A glutamate stands out from the β-strands that form this site, a charged side chain with valines and an isoleucine for neighbours. It belongs to an HPF/RaiA family ribosome-associated protein from a Gemmatimonadota bacterium, and the binder is a nanobody, numbered sequentially rather than by an antibody scheme. Every structure and effect on binding here is a model's plausible estimate, and none has been measured.

The target sequence is: MIPTRITAHGCEISSTVRTQAEGLAQRWPRFDPAVMEVSFVFGMEGRDHTSEAIVSRRRRQAVVASGQGPDFRVALDDLDCHMRRILRKDRQKRKDYRNS

The starting nanobody is: QVQLQESGGGLVQAGGSLRLSCAKSGRTSSTETMGWFRQAPGKEREFVAAILLNNAITNYADSVKGRFTILRDKGMNTAYLQMNSLEPEDTAVYYCAAKDRIGLSEGRFDFWGQGTQVTVSS

Co-folded model of the target and the binder:
């Protein structure tokens, strides 16, 4: 189980949103097994709901991604889309350096 | 209250480098994140970079990745922005910012400096 921290600023996080975030944290290691810990930060920008993930990794730089939307579920979906892209790109770069 | 003081701005030729510094003072023990924003004439202020003070995790705007580096000192009272390969499009007033919570994406910061001008000539 990946340790997961949730912080909320100026807002409250439902149990459904908490469960969604925790689920993302357990699925992201499929893209990078070095994932060690995930911190989620939830907030509001005007009426936009925001989410951020700071993903700590063993022997690699941390990865930061964010998402937004009309509610926290959509913000987390947006975050997941961005996080998966970052992790895939990073893996491809590592393969390229190793093979060159 | 946290007070922020920028320094290191100036005029530089395209391709050159500058290092900005931001010292924080006052009630600083709760500050978790420092960052840099910039505002060019006639444009909205935009995010440049942020750093978590406790573990130095960083985030950068796409437009500056690979050229700019945000750093902090061991005492966690000063953040730096090392700017390399400067282009005329980097001309702006650069603002130091801080907040008392973690968060590295662009968003609301609570404390702001007065800004320092960076001008990149062609």
């Amino acid at each position: 189980m990946i340790p997961t921290r949730i912080t909320a600023h100026g807002c409250e996080i439902s149990s459904t949103v908490r469960t969604q975030a925790e689920g993302l944290a357990q699925r992201w290691p499929r893209f990078d097994p070095a994932v060690m810990e995930v911190s989620f930060v939830f907030g509001m920008e005007g009426r936009d709901h925001t989410s951020e993930a700071i993903v700590s990794r063993r022997r690699r730089q941390a990865v930061v991604a964010s998402g937004q939307g009309p509610d926290f579920r959509v913000a987390l979906d947006d975050l997941d889309c961005h996080m998966r892209r970052i992790l895939r790109k990073d893996r491809q770069k590592r393969k390229d350096y190793r093979n060159s | 209250q946290v007070q922020l003081q920028e320094s290191g701005g100036g005029l530089v030729q395209a391709g050159g480098s500058l290092r900005l510094s931001c010292a924080k003072s006052g009630r600083t023990s709760s500050t978790e994140t420092m960052g840099w924003f910039r505002q060019a004439p006639g444009k909205e202020r935009e995010f440049v970079a942020a750093i978590l003070l406790n573990n130095a995790i960083t985030n950068y705007a796409d437009s500056v990745k690979g050229r700019f580096t945000i750093l902090r000192d061991k005492g966690m009272n000063t953040a730096y922005l090392q700017m390399n390969s400067l282009e005329p499009e980097d001309t702006a007033v650069y603002y130091c910012a801080a907040k008392d919570r973690i968060g590295l994406s662009e968003g609301r910061f609570d404390f702001w400096g007065q800004g320092t001008q960076v001008t990149v000539s062609s």

That glutamate is the target's E52. The binder's CDR3 hydrogen-bonds to it through the backbone of L104 and both the backbone and side chain of S105. Also in CDR3, R101 lies against target H9, I102 against V41, and L104 against I54 and V64, while the backbone of R108 bonds to target E45. From CDR2, I57 meets target I54 and N59 meets V64. All mutations are in the binder, and each mutant is compared with its parent, the best design up to that point.

The sequence containing I102L and S105Y is predicted to bind far more loosely. In the parent, I102 rests on target V41 and S105 bonds to target E52, but the mutant cannot be placed reliably. A tyrosine hydroxyl sits much farther from the backbone than a serine's and probably overshoots the glutamate, though the leucine may share the blame.

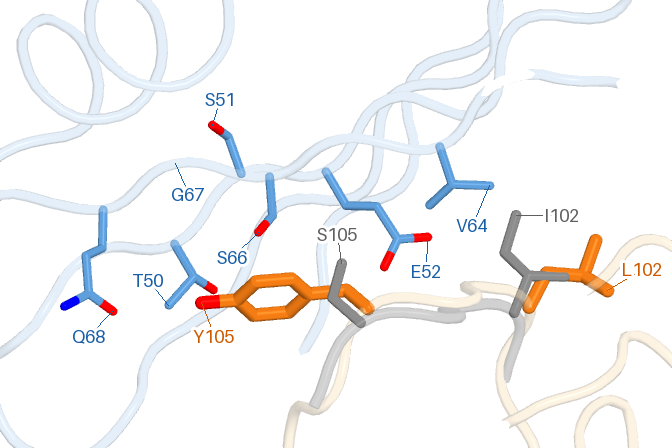
I102L and S105Y laid onto the parent's pose near target T50, E52, V64 and S66, with old side chains gray, new ones orange and target residues blue. In every panel, a dashed line is a polar contact in that particular model; some don't hold up in repeat predictions, and the text doesn't count them.

For I57D with R101Y, the computed call is far worse. The parent sets I57 against target I54 and R101 against target H9, and neither new residue has a dependable position. Aspartate brings a charge to a hydrophobic contact, which is a plausible cost, but this pair alone cannot separate it from the tyrosine.

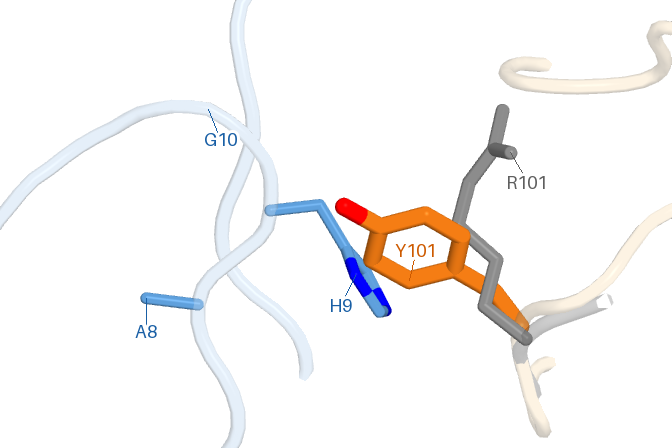
R101Y on the parent's pose, beside target A8, H9 and G10.

Next come N59Y and S105F, and the result is a much looser binder in the model. No convincing complex emerges. Phenylalanine has no hydroxyl to replace the serine's bond to target E52, and tyrosine needs more room than N59 takes up against target V64.

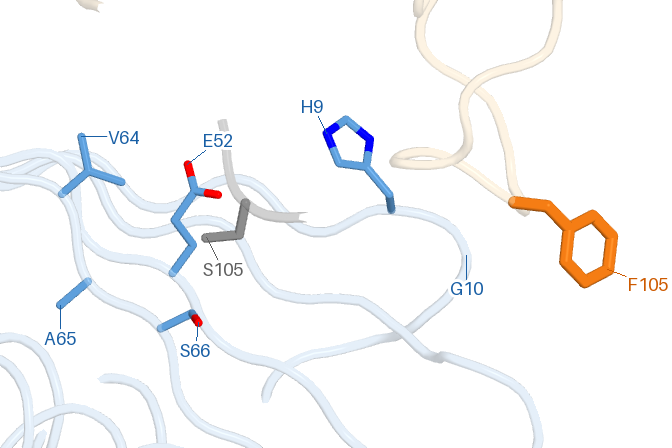
S105F on the parent's pose, with target H9, E52, V64 and S66.

The mutant carrying G103P and S105D is expected to hold the target far more weakly, and its placement is uncertain. Aspartate puts a negative charge where serine bonded to target E52, so repulsion is likely. G103 only grazes that glutamate, but proline could restrict the turn that presents L104 and S105.

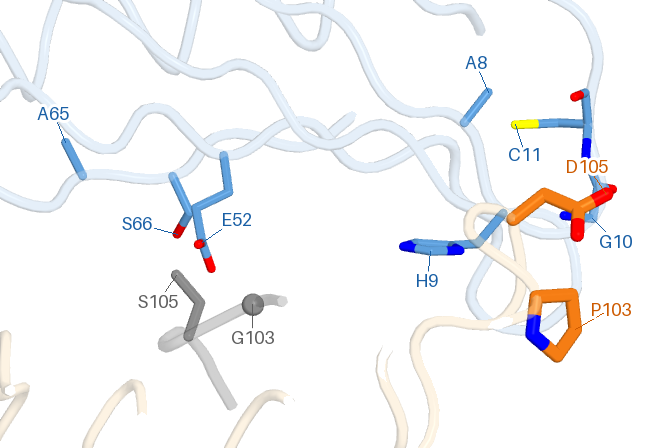
G103P and S105D on the parent's pose, with target H9, E52 and S66.

With S105G and G107Y, the predicted verdict is far worse. Glycine removes the hydroxyl that bonds to target E52, while tyrosine adds a ring where G107 just brushed target E45, and the model finds no settled arrangement. Large, acidic and minimal replacements for S105 have now all fared badly, which points to the serine, although each came with a second mutation.

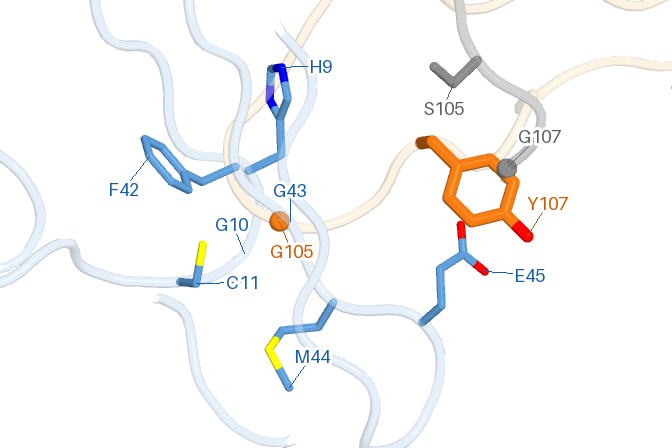
S105G and G107Y on the parent's pose, with target H9, G43, M44 and E45.

Pairing R101Y with I102Y gives a tighter predicted binder. Y101 keeps the arginine's contact with target H9 and extends to V41, while position 102 shifts from target V41 to I54. Binder R108 also comes to rest against target E45. The rings plausibly cover this largely nonpolar patch better, though neither can take the credit alone. Since R101Y is tolerated here, I57D looks the likelier culprit in their earlier pairing. This mutant becomes the parent.

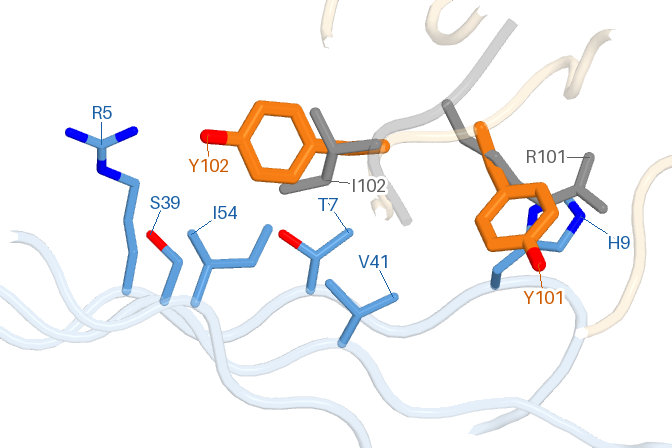
R101Y and I102Y, with target T7, H9, V41 and I54.

The sequence containing K99Q and Y102D is modelled as binding far more loosely, with no trustworthy docking. Y102 lay against target I54, and a short carboxylate is a poor substitute there. K99 hardly contacts target E52, but losing its positive charge while adding an acid may make the loop less welcome near that glutamate.

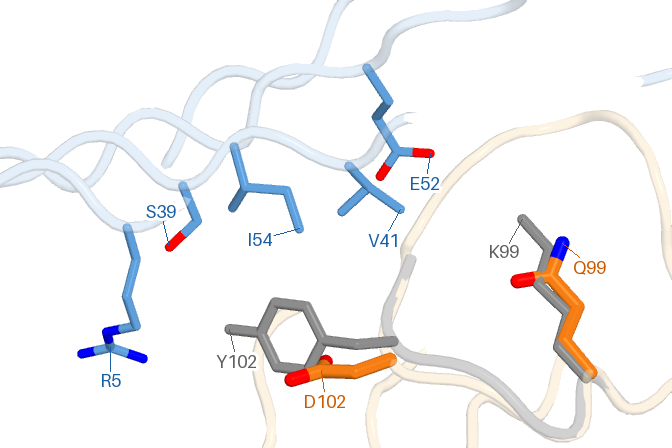
K99Q and Y102D on the parent's pose, with target V41, E52 and I54.

For Y101R with L104F, the computed call is much worse. The parent's Y101 spans target H9 and V41, and L104 fits against target I54 and V64, whereas the mutant has no clear footing. Arginine at 101 worked in the starting design, so suspicion falls on phenylalanine, whose rigid ring may displace the backbone that bonds to target E52.

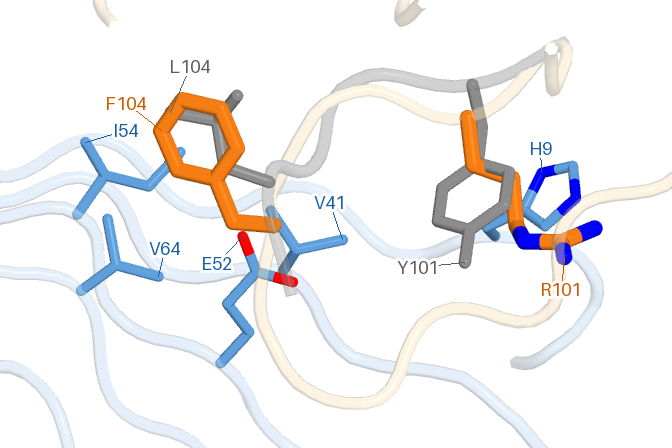
Y101R and L104F on the parent's pose, with target H9, V41, E52, I54 and V64.

When the mutations are Y101A and L104K, the binder is predicted to be far looser than its parent. Its position is unresolved. Alanine is probably too short to cover target H9 and V41. Lysine might seem a partner for target E52, but the leucine side chain it replaces faces I54 and V64, where a charge would be costly.

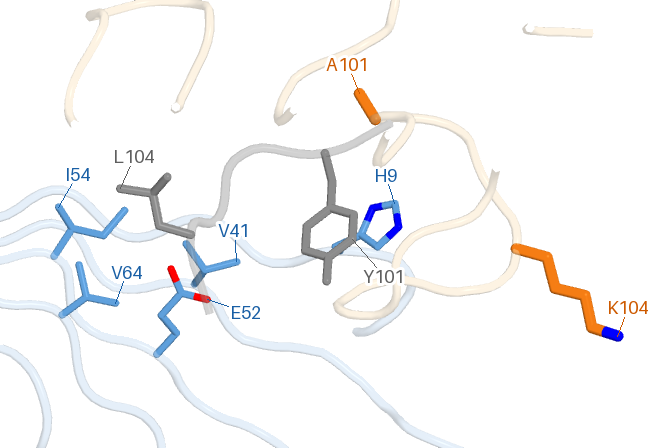
Y101A and L104K on the parent's pose, with target H9, V41, E52, I54 and V64.

The mutant carrying Y102I and G107F is predicted to bind more tightly. Where glycine scarcely reached target E45, F107 lies across E45, T50, S66 and Q68. These are polar residues, but their carbon atoms can support a flat ring. The restored I102 gives up the tyrosine's firm contact with target I54 and only skims it and V41, so the phenylalanine is the likelier source of the gain. That also suggests the earlier G107Y mutant suffered mainly from losing S105. Both mutations are carried forward.

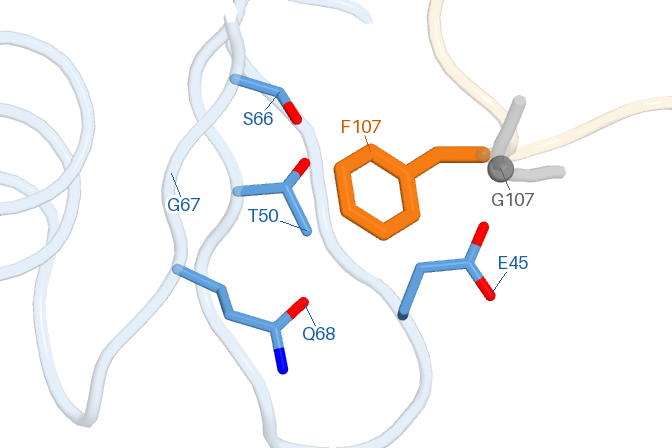
G107F, with target E45, T50, S66 and Q68.

With L52F and N59T, the modelled verdict is far worse. The binder's L52 is only at the fringe of target I54, and N59 rests on target V64. A bulkier ring or a β-branched threonine could disturb how CDR2 sits, but these modest contacts do not explain why the complex becomes so uncertain.

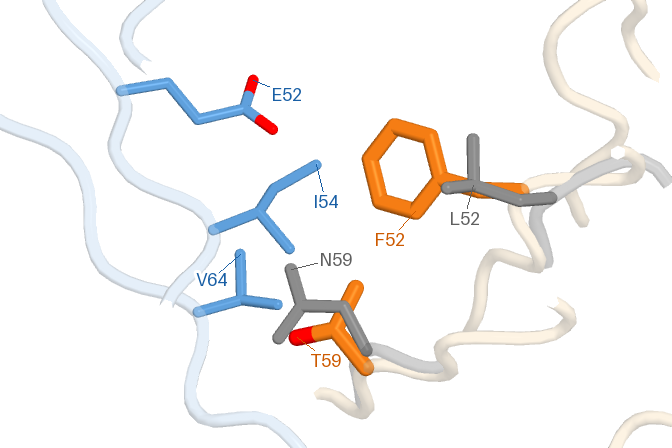
L52F and N59T on the parent's pose, with target E52, I54 and V64.

Combining T31I with Y101H yields a binder expected to be tighter than the parent. H101 stays against target H9 but gives up the tyrosine's contact with V41, and position 31, in CDR1, has no steady target contact before or after. The contacts therefore do not account for the improvement, which could come from either mutation. This mutant is the new parent.

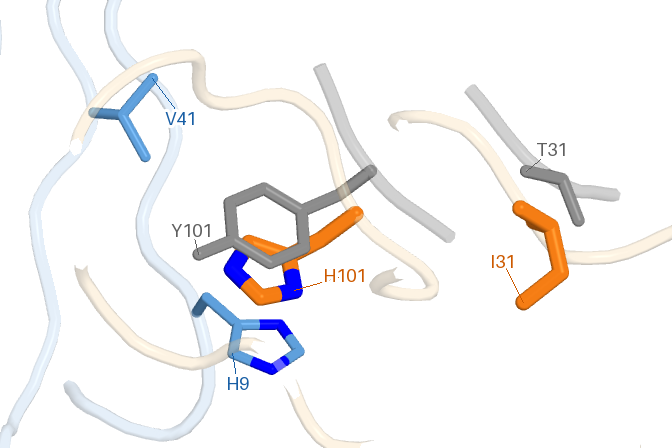
T31I and Y101H, with target H9 and V41.

The sequence containing L104M and F107L is predicted to bind far more loosely, and the model cannot place it with confidence. Both changes keep hydrophobic character, so shape probably matters. Methionine lacks the branched tip that L104 sets against target I54 and V64, and leucine lacks the flat face that F107 lays on target E45 and T50.

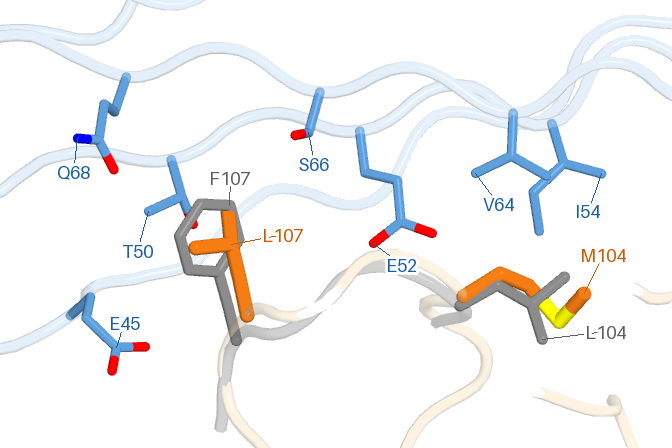
L104M and F107L, with target E45, T50, E52, I54 and V64.

For N59F with F107T, the computed call is far worse, again without a reliable complex. Threonine is unlikely to span target E45 and T50 as the ring does, and phenylalanine may crowd target V64 where N59 fitted. The parent's predecessors docked with only glycine at 107, so loss of the ring may not be the whole story.

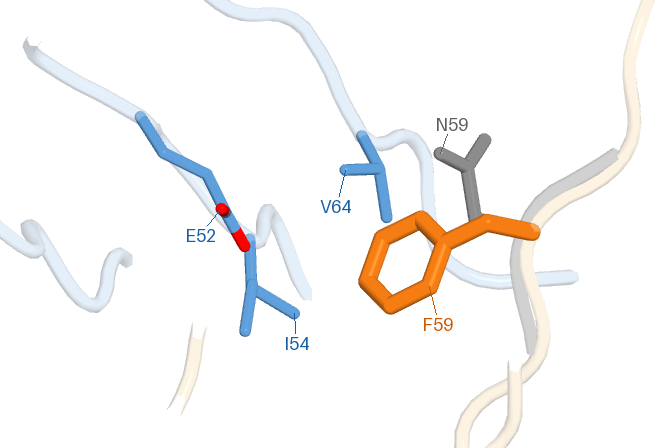
N59F on the parent's pose, with target E52, I54 and V64.

Putting in H101L and I102L makes a much looser predicted binder, with no well-defined orientation. Leucine lacks the planar, polar group that histidine, tyrosine and arginine can each offer target H9. I102 makes only glancing contact with target V41 and I54, yet both mutants with leucine there fare badly, so its branching may help shape the loop.

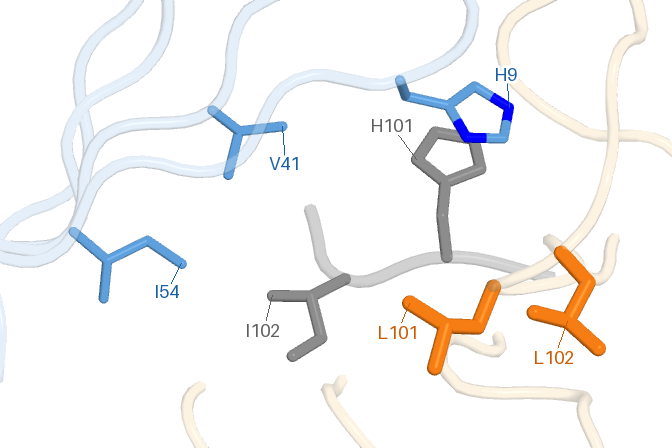
H101L and I102L on the parent's pose, with target H9, V41 and I54.

The mutant carrying L104P and R108H is expected to bind far more weakly. In this parent, R108 lies along target G43 and hydrogen-bonds to T50 and the backbone of M44, while its own backbone bonds to E45. Histidine probably lacks the reach for this. Proline removes the backbone NH at 104, a likely donor to target E52, and no credible complex remains.

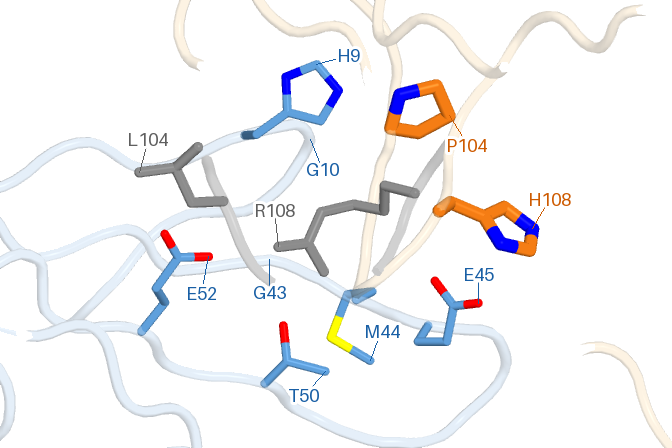
L104P and R108H on the parent's pose, with target G43, M44, E45, T50 and E52.

With N59D and R108P, the predicted verdict is far worse, and the binder has no secure placement. Proline offers neither arginine's long hydrogen-bonding arm for target M44 and T50 nor a backbone NH for E45. Aspartate, meanwhile, sets a charge beside target V64, where asparagine was neutral.

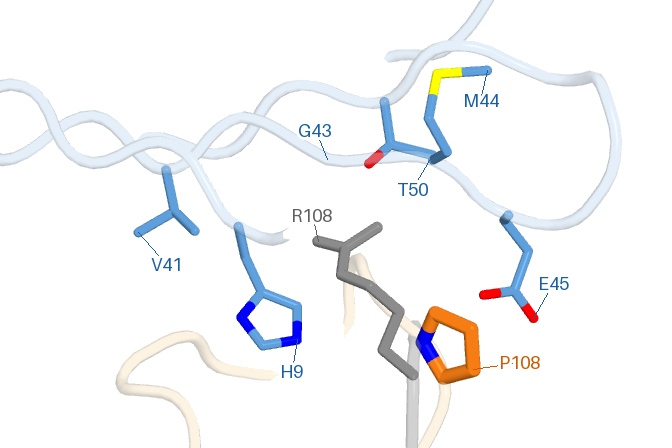
R108P on the parent's pose, with target G43, M44, E45 and T50.

The best design overall is thus the one obtained with T31I and Y101H, which differs from the start by T31I, R101H and G107F. It is predicted to bind far better than the starting nanobody, although confidence in its interface is only moderate.

Its sequence is: QVQLQESGGGLVQAGGSLRLSCAKSGRTSSIETMGWFRQAPGKEREFVAAILLNNAITNYADSVKGRFTILRDKGMNTAYLQMNSLEPEDTAVYYCAAKDHIGLSEFRFDFWGQGTQVTVSS

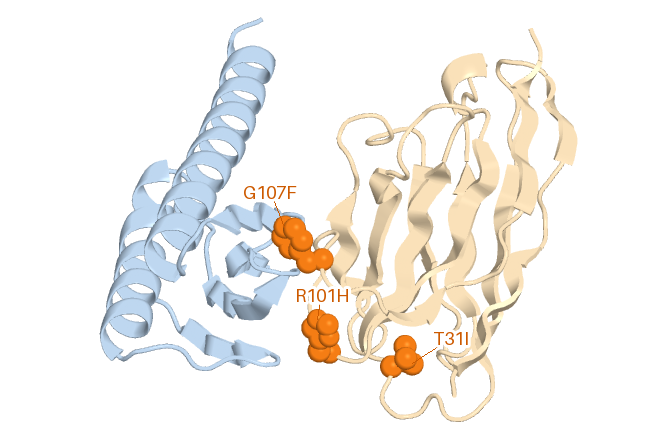
The final complex, with the target pale blue, the binder pale orange and side chains that differ from the start as orange spheres.

The predictions favor a CDR3 that meets target E52 with the backbone of positions 104 and 105 and a small serine hydroxyl at 105, while leucine at 104 covers target I54 and V64. They favor phenylalanine at 107 over target E45 and T50, and arginine at 108 reaching toward target G43, M44 and T50. Position 101 does well with histidine or tyrosine against target H9, and 102 accepts isoleucine or tyrosine. In CDR2, isoleucine at 57 and asparagine at 59 are best left against target I54 and V64.

The changes to avoid appear to be acids near target E52, charges against target I54 and V64, prolines in the contacting stretch of CDR3, and any replacement of binder L104 or S105, even a conservative one at 104. Because every mutant carries paired changes, these are inferences from recurring patterns rather than verdicts on single residues.